Our target is a DUF503 domain-containing protein from Myxococcota, or possibly one domain of it: MIQRFCFVKLRDDEVATRGELAELLHAQLTSAGADAVIGLPADDSAARWDLSIVITAASLEAWNALAMLPAMTGVFDELAARSEVVKAWTFDAIR

Our starting binder is an antibody Fv, with a heavy and a light chain: VH: QVQLQQSGAELVKPGASVKLSCKASGYTSPNFYIYWVKQRPGQGLEWIGEIKMSKGTTNFNEKFKSKATLTVDKSSSTAYMQLSSLTSEDSAVYYCTRFGSRAYWGQGTLVTVSA VL: DIQMTQSPASLSVSVGETVTITCRASENIDEYLAWYQQKQGKSPQLLVYAADQLGDGVPSRFSGSGSGTQYSLKINSLQSEDFGSYYCQHYRGKTLTFGGGTKLEIK

A model of the two together, with the target as the first chain:
């Protein structure tokens, strides 16, 4: 089981509407075939970030195939254009 | 698939103005910024300013606030930069670019200011 | 205004060597830093953003690191297509500043 973690700092003028963006991202990722969970900061421990995205895939091969889809690259390209920072890492879930 | 196509080279006289264009294509939403960058021959890169395609809001390098005007035509997905009161110091290649994990750069527009 | 000091200004190296280019910011830029490559007569292209995030399609021999005021671009096992100019750029706050550039030449 693969988990792809993404953390996003939006540009200042995008922050006020981040809730709407989170709903849009969830719809777009789901439409592209991704199993995604979108988060907003719950407390000050997440204060650097405006959004979190966790995508689950059955294997690294499945994740790589999904990530290469035009719908997926389009979603992340548009997200990057509205963001100051997007950081992402891929983990193999143990438990 | 995202492309930034810039207008052609300009040869202009000192004191004139010039308007450069940057047409964006291959994207699904206008919620992004176009940055403008200056590069004089044999020199490094200087940021001029930015414009949000959807809203036309701008932010400038203070050095260029009186030199450059940025606008957008939403219907044609084209950003514009007007350079005023041209001098030889304005002779350069001017790039438009879209920042992000896949930064896209236009091909550049050469502006030559000559008497 | 945040000043960017990039070093070295030029570097002569052979294919297969490892190269490190550095940028120092005059104040903390919180990893809001990008690296670009520009080949002669071409537009710049993104290598790294957010200090350590590799741009799409960029070879894994490139890597970025750093925090605070000190940042580095590393090129492992240099290839012939890697020669050209390299620029760092901060984008913290309302301003953006490029470093002075590093010209990477074949030895």
């Amino acid at each position: 089981m693969i988990q792809r973690f993404c953390f996003v700092k939006l540009r200042d003028d995008e922050v006020a509407t981040r809730g709407e963006l989170a709903e849009l991202l969830h719809a777009q990722l789901t439409s592209a075939g991704a199993d995604a969970v979108i988060g907003l900061p719950a407390d000050d421990s997440a204060a650097r970030w405006d959004l979190s995205i966790v995508i689950t895939a059955a294997s690294l091969e499945a994740w790589n195939a999904l990530a290469m889809l035009p719908a997926m690259t389009g979603v992340f390209d548009e997200l990057a254009a509205r963001s100051e920072v997007v950081k992402a890492w891929t983990f193999d879930a143990i438990r | 698939q995202v492309q930034l196509q810039q207008s052609g080279a300009e040869l202009v006289k000192p004191g004139a103005s010039v308007k450069l264009s940057c047409k964006a294509s291959g994207y699904t939403s206008p919620n992004f910024y176009i940055y403008w960058v200056k590069q004089r021959p044999g020199q490094g890169l200087e940021w001029i300013g930015e414009i949000k395609m959807s809203k036309g809001t701008t932010n400038f390098n203070e050095k260029f606030k009186s030199k450059a005007t940025l606008t957008v035509d939403k219907s044609s997905s084209t950003a514009y930069m007007q350079l005023s009161s041209l001098t030889s110091e304005d002779s350069a290649v001017y790039y438009c670019t879209r920042f992000g994990s896949r930064a896209y750069w236009g091909q550049g527009t050469l502006v030559t200011v000559s008497a | 205004d945040i000043q960017m000091t990039q070093s070295p200004a030029s570097l002569s190296v052979s294919v297969g060597e490892t190269v490190t280019i550095t940028c120092r910011a005059s104040e903390n830029i919180d990893e809001y830093l990008a690296w670009y490559q520009q080949k002669q007569g071409k537009s710049p292209q993104l290598l790294v953003y957010a200090a350590d995030q590799l741009g799409d399609g960029v070879p894994s021999r490139f890597s970025g690191s750093g925090s605070g005021t000190q940042y580095s671009l590393k090129i492992n096992s240099l290839q012939s297509e890697d020669f050209g100019s390299y620029y760092c750029q901060h984008y913290r706050g309302k301003t953006l500043t490029f470093g002075g550039g590093t010209k990477l030449e074949i030895k």

Let's look at the site. The heavy chain faces a charged target patch, R11, D13 and E14, and a helix carrying D77 through R82. The light chain lies along a target strand, E84 through W89, and reaches R48 in a loop. Binder residues are labelled heavy or light, and numbering runs sequentially along each chain.

Each design is built on the best so far, which we'll call the current lead. The structures and binding outcomes are all predictions, so experiments could tell a different story.

## Design 1: heavy Y33M + light Q53D

We begin on both chains. Heavy Y33, in CDR-H1, rests against target R11 and hydrogen-bonds to D13. Light Q53, in CDR-L2, touches target K87 and bonds to the backbone of A88.

Predicted binding trails that of the starting design. No reliable pose emerges, so we can't inspect new contacts or divide the blame.

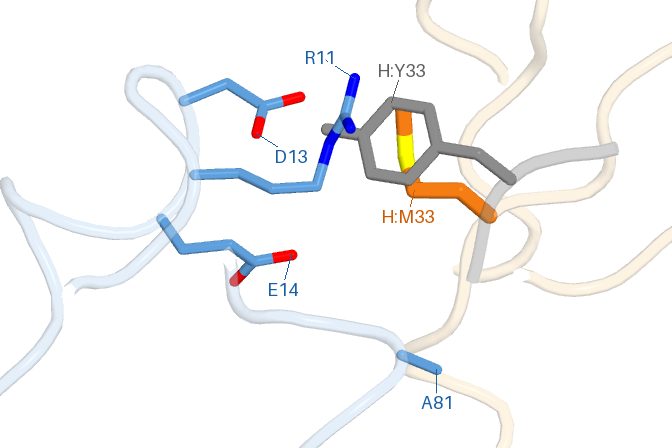
Heavy Y33M near target R11, D13 and E14, with the old side chain gray, the new one orange and target residues blue. Dashes in these pictures mark polar contacts in a single prediction; the discussion ignores those that don't recur across predictions.

## Design 2: light D52L

Light D52, in CDR-L2, forms a salt bridge with target K87. Leucine has a similar shape but no charge.

Modelled affinity is compromised. The binder can't be placed with confidence, though losing a charge partner for that lysine is a plausible cause.

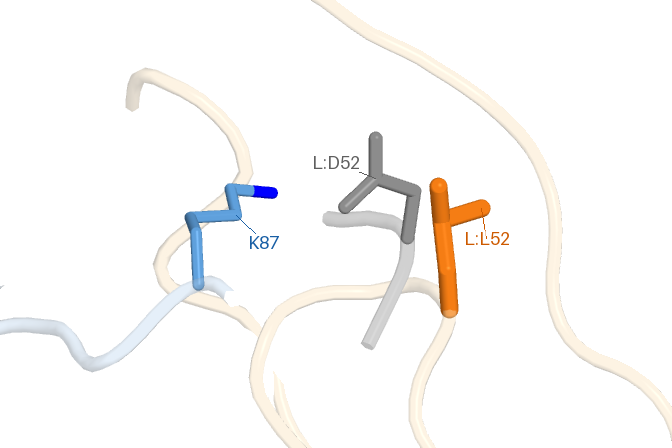
Light D52L beside target K87.

## Design 3: heavy N31F

Heavy N31, a small polar residue in CDR-H1, lies against target R82. Here it becomes an aromatic ring.

All told, this variant is predicted to bind more weakly. Again the pose is uncertain. Perhaps phenylalanine is too bulky or too greasy for this charged end of the helix.

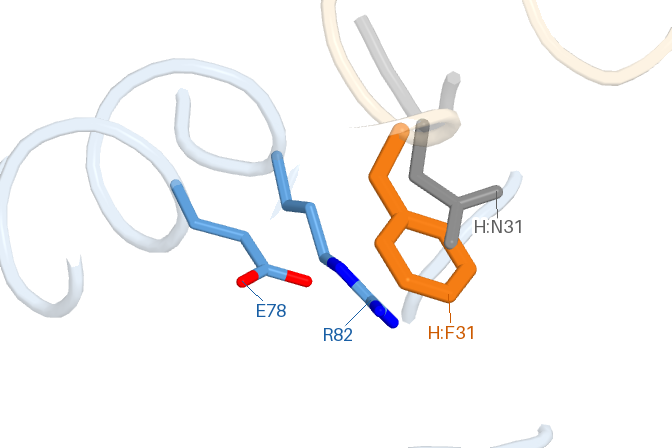
Heavy N31F with target E78 and R82.

## Design 4: light Y91W

In CDR-L3, light Y91 leans on target E84 and hydrogen-bonds to its backbone. Tryptophan offers a larger ring system and a different donor.

After this mutation, the binder shows a large predicted gain in affinity. Light W91 retains the backbone bond, and contacts appear elsewhere: heavy S101 meets target V86, heavy R102 meets target A80, and light Y49 bonds to the backbone of target E84. The larger ring may settle both chains into a better fit. We carry light Y91W forward.

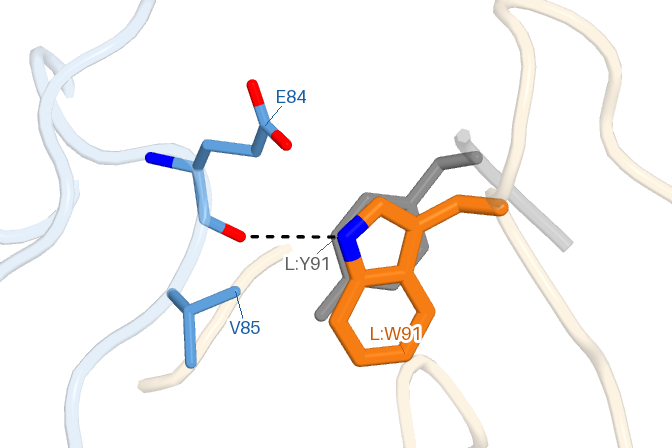
Light Y91W next to target E84 and V85.

## Design 5: light A50Y

Light A50, in CDR-L2, sits against target K87 and hydrogen-bonds to it through its own backbone.

Were the binder to take on tyrosine here, we would expect a large loss of binding. The ring touches target V85 and K87, but the backbone bond disappears, as does the contact between heavy S101 and target V86. The added bulk probably holds the loop away from the strand.

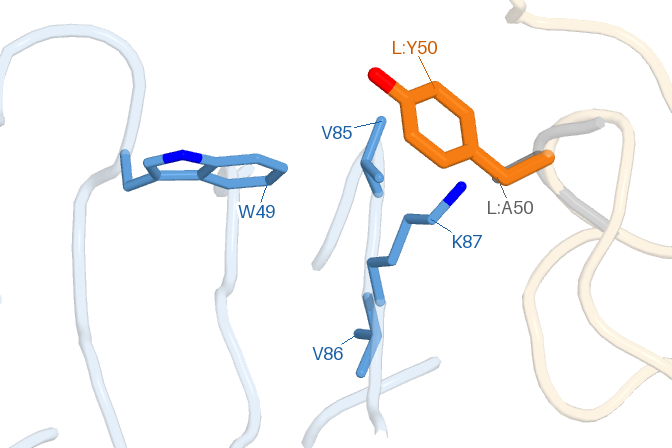
Light A50Y among target W49, V85, V86 and K87.

## Design 6: heavy N31S + light A50I

In the current lead, heavy N31 only grazes target E14, A81 and R82. It shrinks to serine, while light A50, against target K87, grows into a branched side chain.

Computed binding falls far behind that of the current lead. Heavy S31 contacts target R82, and light I50 contacts target V85 and K87 without the backbone bond. The resemblance to light A50Y suggests crowding again, although the serine could contribute.

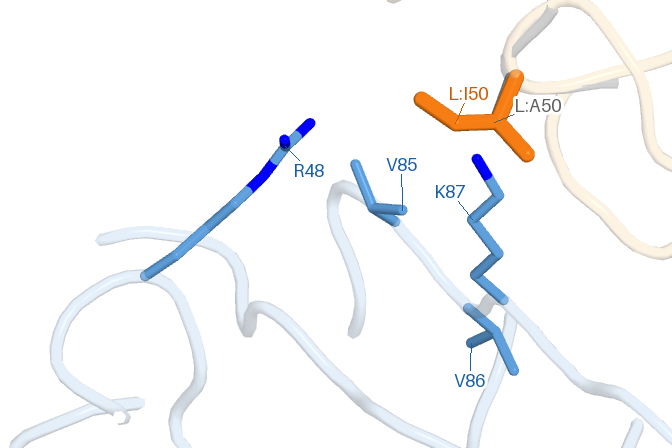
Light A50I with target R48, V85, V86 and K87.

## Design 7: light Q53S

Light Q53 lies along target K87 and A88 and bonds to the A88 backbone. Serine is also polar, but shorter.

Predicted affinity is reduced. Light S53 merely brushes target K87, and heavy S101 leaves target V86. A new hydrogen bond from heavy S29 to target E78 doesn't make up the difference. Glutamine's reach to the strand seems to matter.

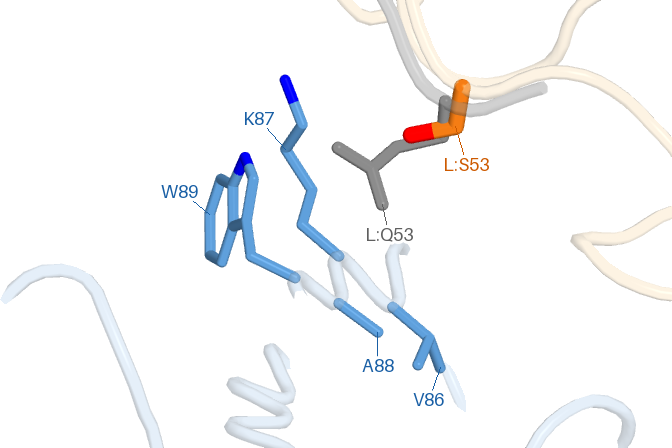
Light Q53S along target V86 through W89.

## Design 8: heavy R98K

Heavy R98, in CDR-H3, now bonds to the backbone of target A80 and touches A81. Lysine preserves its positive charge.

On balance, the variant binds more weakly in the model. Heavy K98 makes only glancing contact with target D77, though light D30 gains a backbone bond to target R48. Charge alone apparently can't replace arginine's length and broad hydrogen-bonding tip.

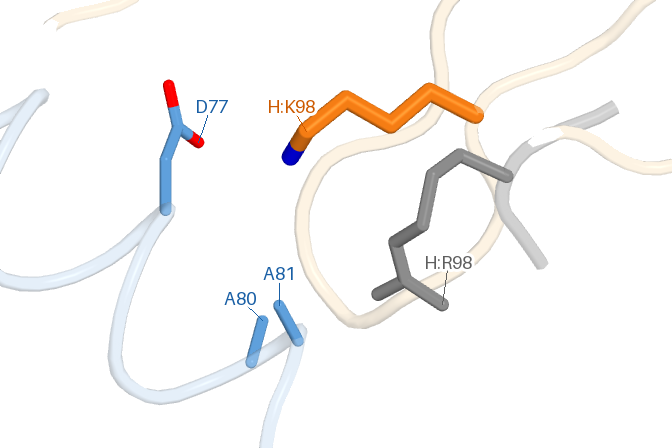
Heavy R98K near target D77, A80 and A81.

## Design 9: light R92Y

Light R92, in CDR-L3, has no lasting contact with the target. Tyrosine replaces its charge with a neutral ring.

With this mutation, the binder gains predicted affinity over the current lead. The contacts don't explain why: light Y92 has no steady partner on the target either, and light Y49 loses its touch on target V85. The current lead now carries light Y91W + R92Y.

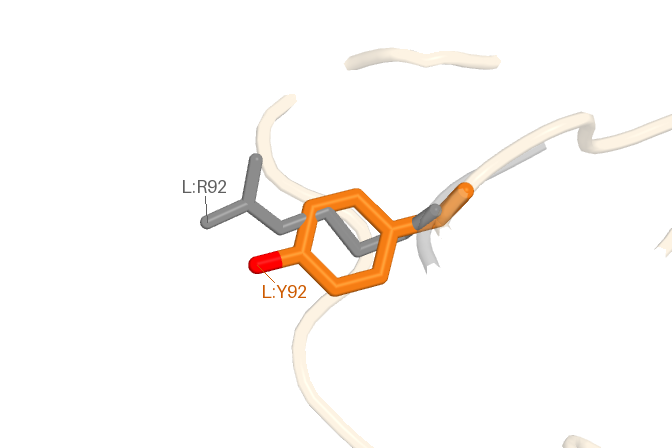
Light R92Y, with no target residue close enough to draw.

## Design 10: light Y49W + light D52W

Light Y49, a framework residue, bonds to the backbone of target E84 and rests on V86. Light D52 pairs with target K87.

Were both to become tryptophan, the computed result would be a severe loss of binding. Light W49 only skims the strand, and light W52 finds no steady partner. Light A50 and Q53 also lose contacts with target K87, while light W91 picks up target V85. Both bulk and the missing salt bridge could be responsible.

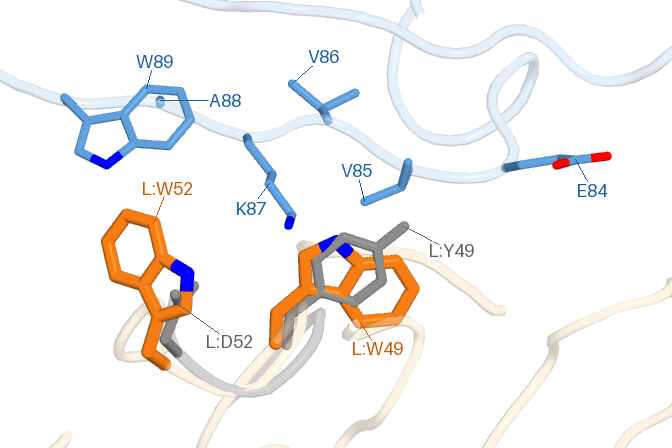
Light Y49W + D52W along target E84 through W89.

## Design 11: heavy R102A + light W91Y

Heavy R102, in CDR-H3, covers target F76, D77 and A80 and forms a salt bridge with D77. It is cut back to alanine, while light W91, bonded to the target E84 backbone, reverts to tyrosine.

Predicted binding lags far behind the current lead's. Heavy A102 scarcely reaches target D77, and light Y91 scarcely reaches target E84. Several other hydrogen bonds vanish, although heavy E50 and R98 gain salt bridges. Probably the grip loosens on both helix and strand, but we can't separate the two effects.

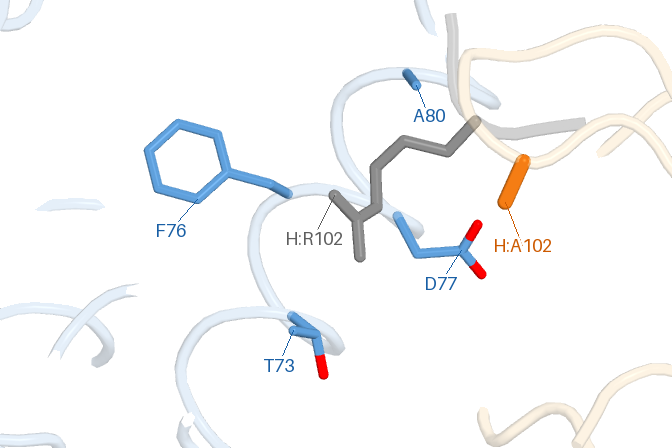
Heavy R102A facing target T73, F76, D77 and A80.

## Design 12: heavy Y104K + light Y32F

Heavy Y104, in CDR-H3, touches and hydrogen-bonds to target D77. Light Y32, in CDR-L1, lies over target E84 and V85 and bonds to E84.

Modelled affinity is badly compromised. Heavy K104 makes no stable contact, despite a charge that could suit target D77. Light F32 keeps the packing but loses the hydrogen bond, while light W91 gains one to target E84. The heavy mutation removes more, so it may be the costlier, though this pair can't establish that.

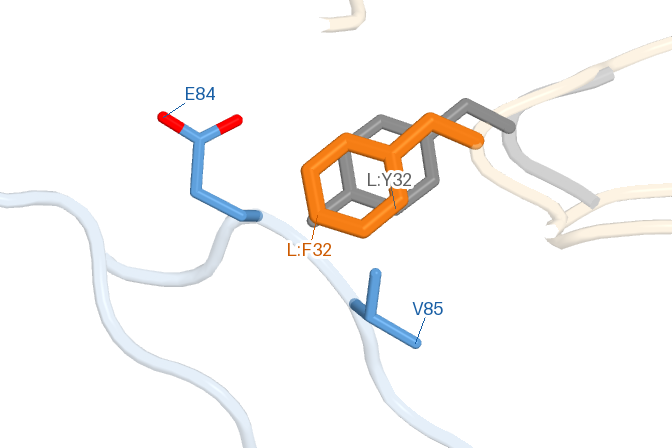
Light Y32F over target E84 and V85.

## Design 13: heavy S101F + light Q53D

Heavy S101, in CDR-H3, touches target V86. Light Q53 still contacts target K87 and the A88 backbone.

All told, this variant is predicted to bind about as well as the current lead. Heavy F101 reaches a hydrophobic patch of target F76, L79, A80 and V86, while light D53 trades its strand contacts for a salt bridge with target R4. A gain may be cancelling a loss, or both may be neutral. Neither is kept.

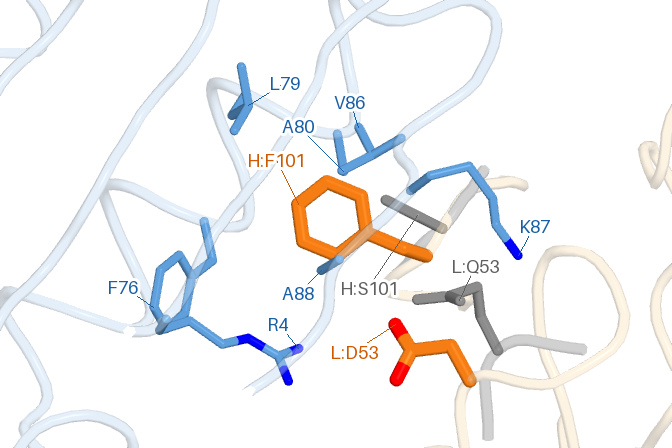
Heavy S101F + light Q53D with target R4, F76, L79, A80, V86 and K87.

## Design 14: heavy S101P + light Y49H

Heavy S101 and light Y49 both touch target V86, and the tyrosine also bonds to the backbone of target E84.

After these mutations, the binder shows a large computed gain in affinity. Heavy P101 nestles against target A80, S83 and V86, and light H49 bonds to the target V86 backbone. Farther off, heavy Y27 meets target E78, and heavy E50 pairs with target R11. Proline may stiffen its loop while filling space between helix and strand, and histidine may fit the strand better. We can't credit either alone, and both join the current lead.

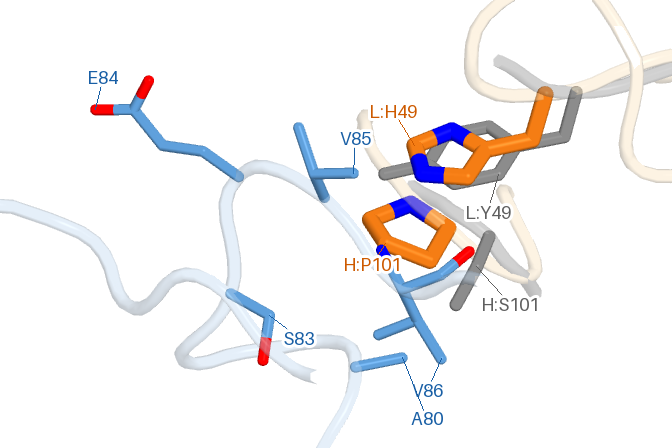
Heavy S101P + light Y49H beside target A80 and S83 through V86.

## Design 15: light A50Q

We return to light A50, still touching target K87 and bonded to it through the backbone. Glutamine is flexible and polar.

If the binder took this on, the predicted result would be much weaker binding. Light Q50 contacts target V85 and K87, but the backbone bond goes, and so does the bond from light W91 to the target E84 backbone. Aromatic, branched and polar replacements now share a pattern, which points to size as the problem.

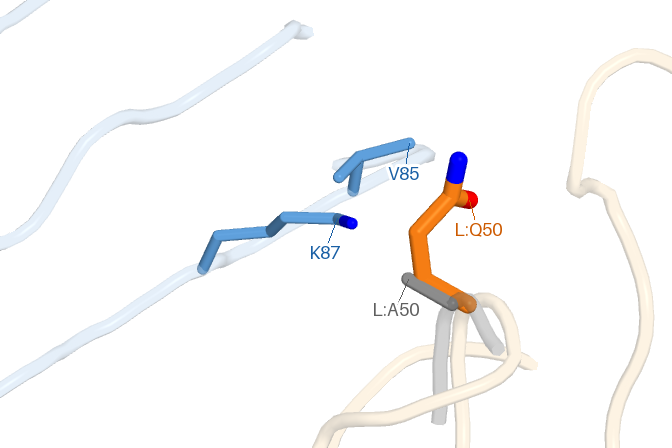
Light A50Q against target V85 and K87.

## Design 16: heavy Y33L

Heavy Y33 rests on target R11 and hydrogen-bonds to D13. This time it changes alone.

Modelled binding trails that of the current lead. Leucine still touches target R11 but can't bond to D13. The salt bridge from heavy E50 to target R11 also goes, along with helix contacts from heavy V2 and Y27. Tyrosine's ring and hydroxyl likely organize this patch, and the earlier methionine lacks both too.

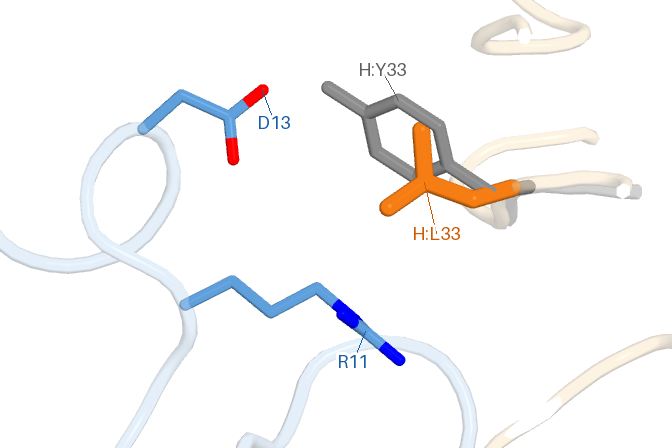
Heavy Y33L with target R11 and D13.

## Design 17: light D30S

Light D30, in CDR-L1, forms a salt bridge with target R48. Serine removes the charge.

Predicted affinity is essentially unaltered, although light S30 has no persistent target contact. Perhaps this bridge is exposed to water and worth little. The current lead stays.

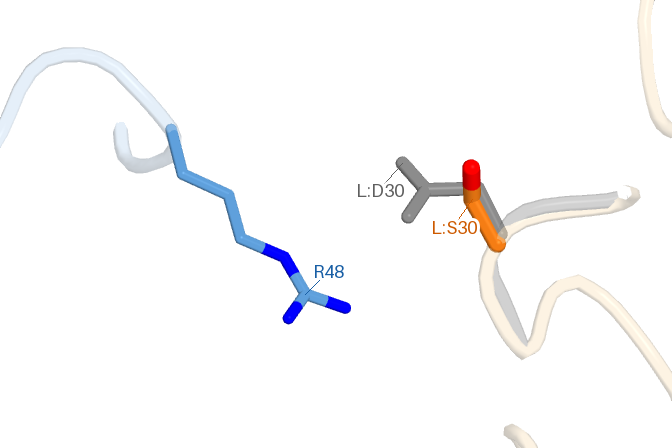
Light D30S near target R48.

## Design 18: light Y32W

In the current lead, light Y32 lies over target E84 and V85 without its earlier hydrogen bond. Tryptophan enlarges the ring.

Overall, the variant is expected to bind much the same. Light W32 covers the same residues, light W91 gains a bond to target E84, and light D30 loses its bridge to target R48. Either ring seems adequate, and the mutation isn't kept.

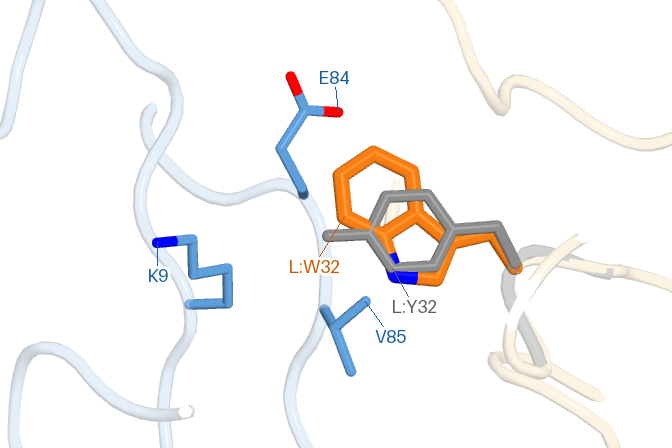
Light Y32W with target K9, E84 and V85.

## What this target wants

The best overall is design 14, with heavy S101P + light Y49H + light Y91W + light R92Y, and it is predicted to bind far better than the start: VH: QVQLQQSGAELVKPGASVKLSCKASGYTSPNFYIYWVKQRPGQGLEWIGEIKMSKGTTNFNEKFKSKATLTVDKSSSTAYMQLSSLTSEDSAVYYCTRFGPRAYWGQGTLVTVSA VL: DIQMTQSPASLSVSVGETVTITCRASENIDEYLAWYQQKQGKSPQLLVHAADQLGDGVPSRFSGSGSGTQYSLKINSLQSEDFGSYYCQHWYGKTLTFGGGTKLEIK

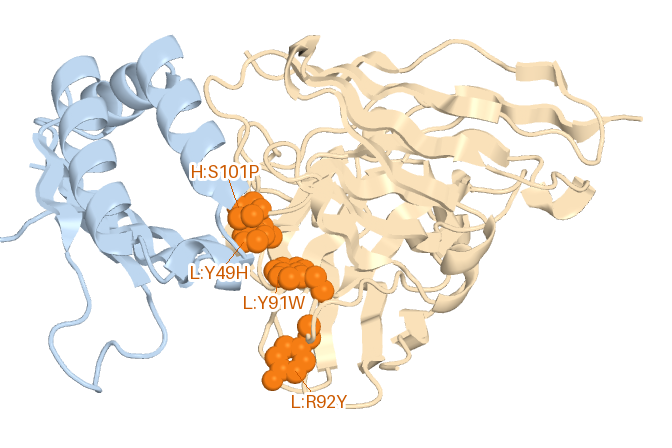
The final complex, with the target pale blue, the binder pale orange and side chains that differ from the start as orange spheres.

Along the target strand, the predictions favor side chains that hydrogen-bond to the backbone: light W91 to target E84, light H49 to target V86, and light Q53 to target A88. Around target K87, they favor a tiny residue at light 50 and an acid at light 52. Light 32 accepts tyrosine or tryptophan, and light 30 can spare its charge. Tyrosine is preferred to arginine at light 92, for reasons the contacts don't reveal.

On the heavy chain, they favor Y33 at target R11 and D13, flanked by salt bridges from heavy E50 and K52, and arginine over lysine at heavy 98. Heavy P101 sits between helix and strand, while heavy R102 and Y104 hold target D77. Our evidence for those three, and for light H49, comes only from paired mutations.

What the predictions discourage is bulk at light 50, a large hydrophobic ring at heavy 31, removing the acid at light 52, and replacing a well-placed hydrogen-bond donor with a side chain that can no longer reach or bond to its partner.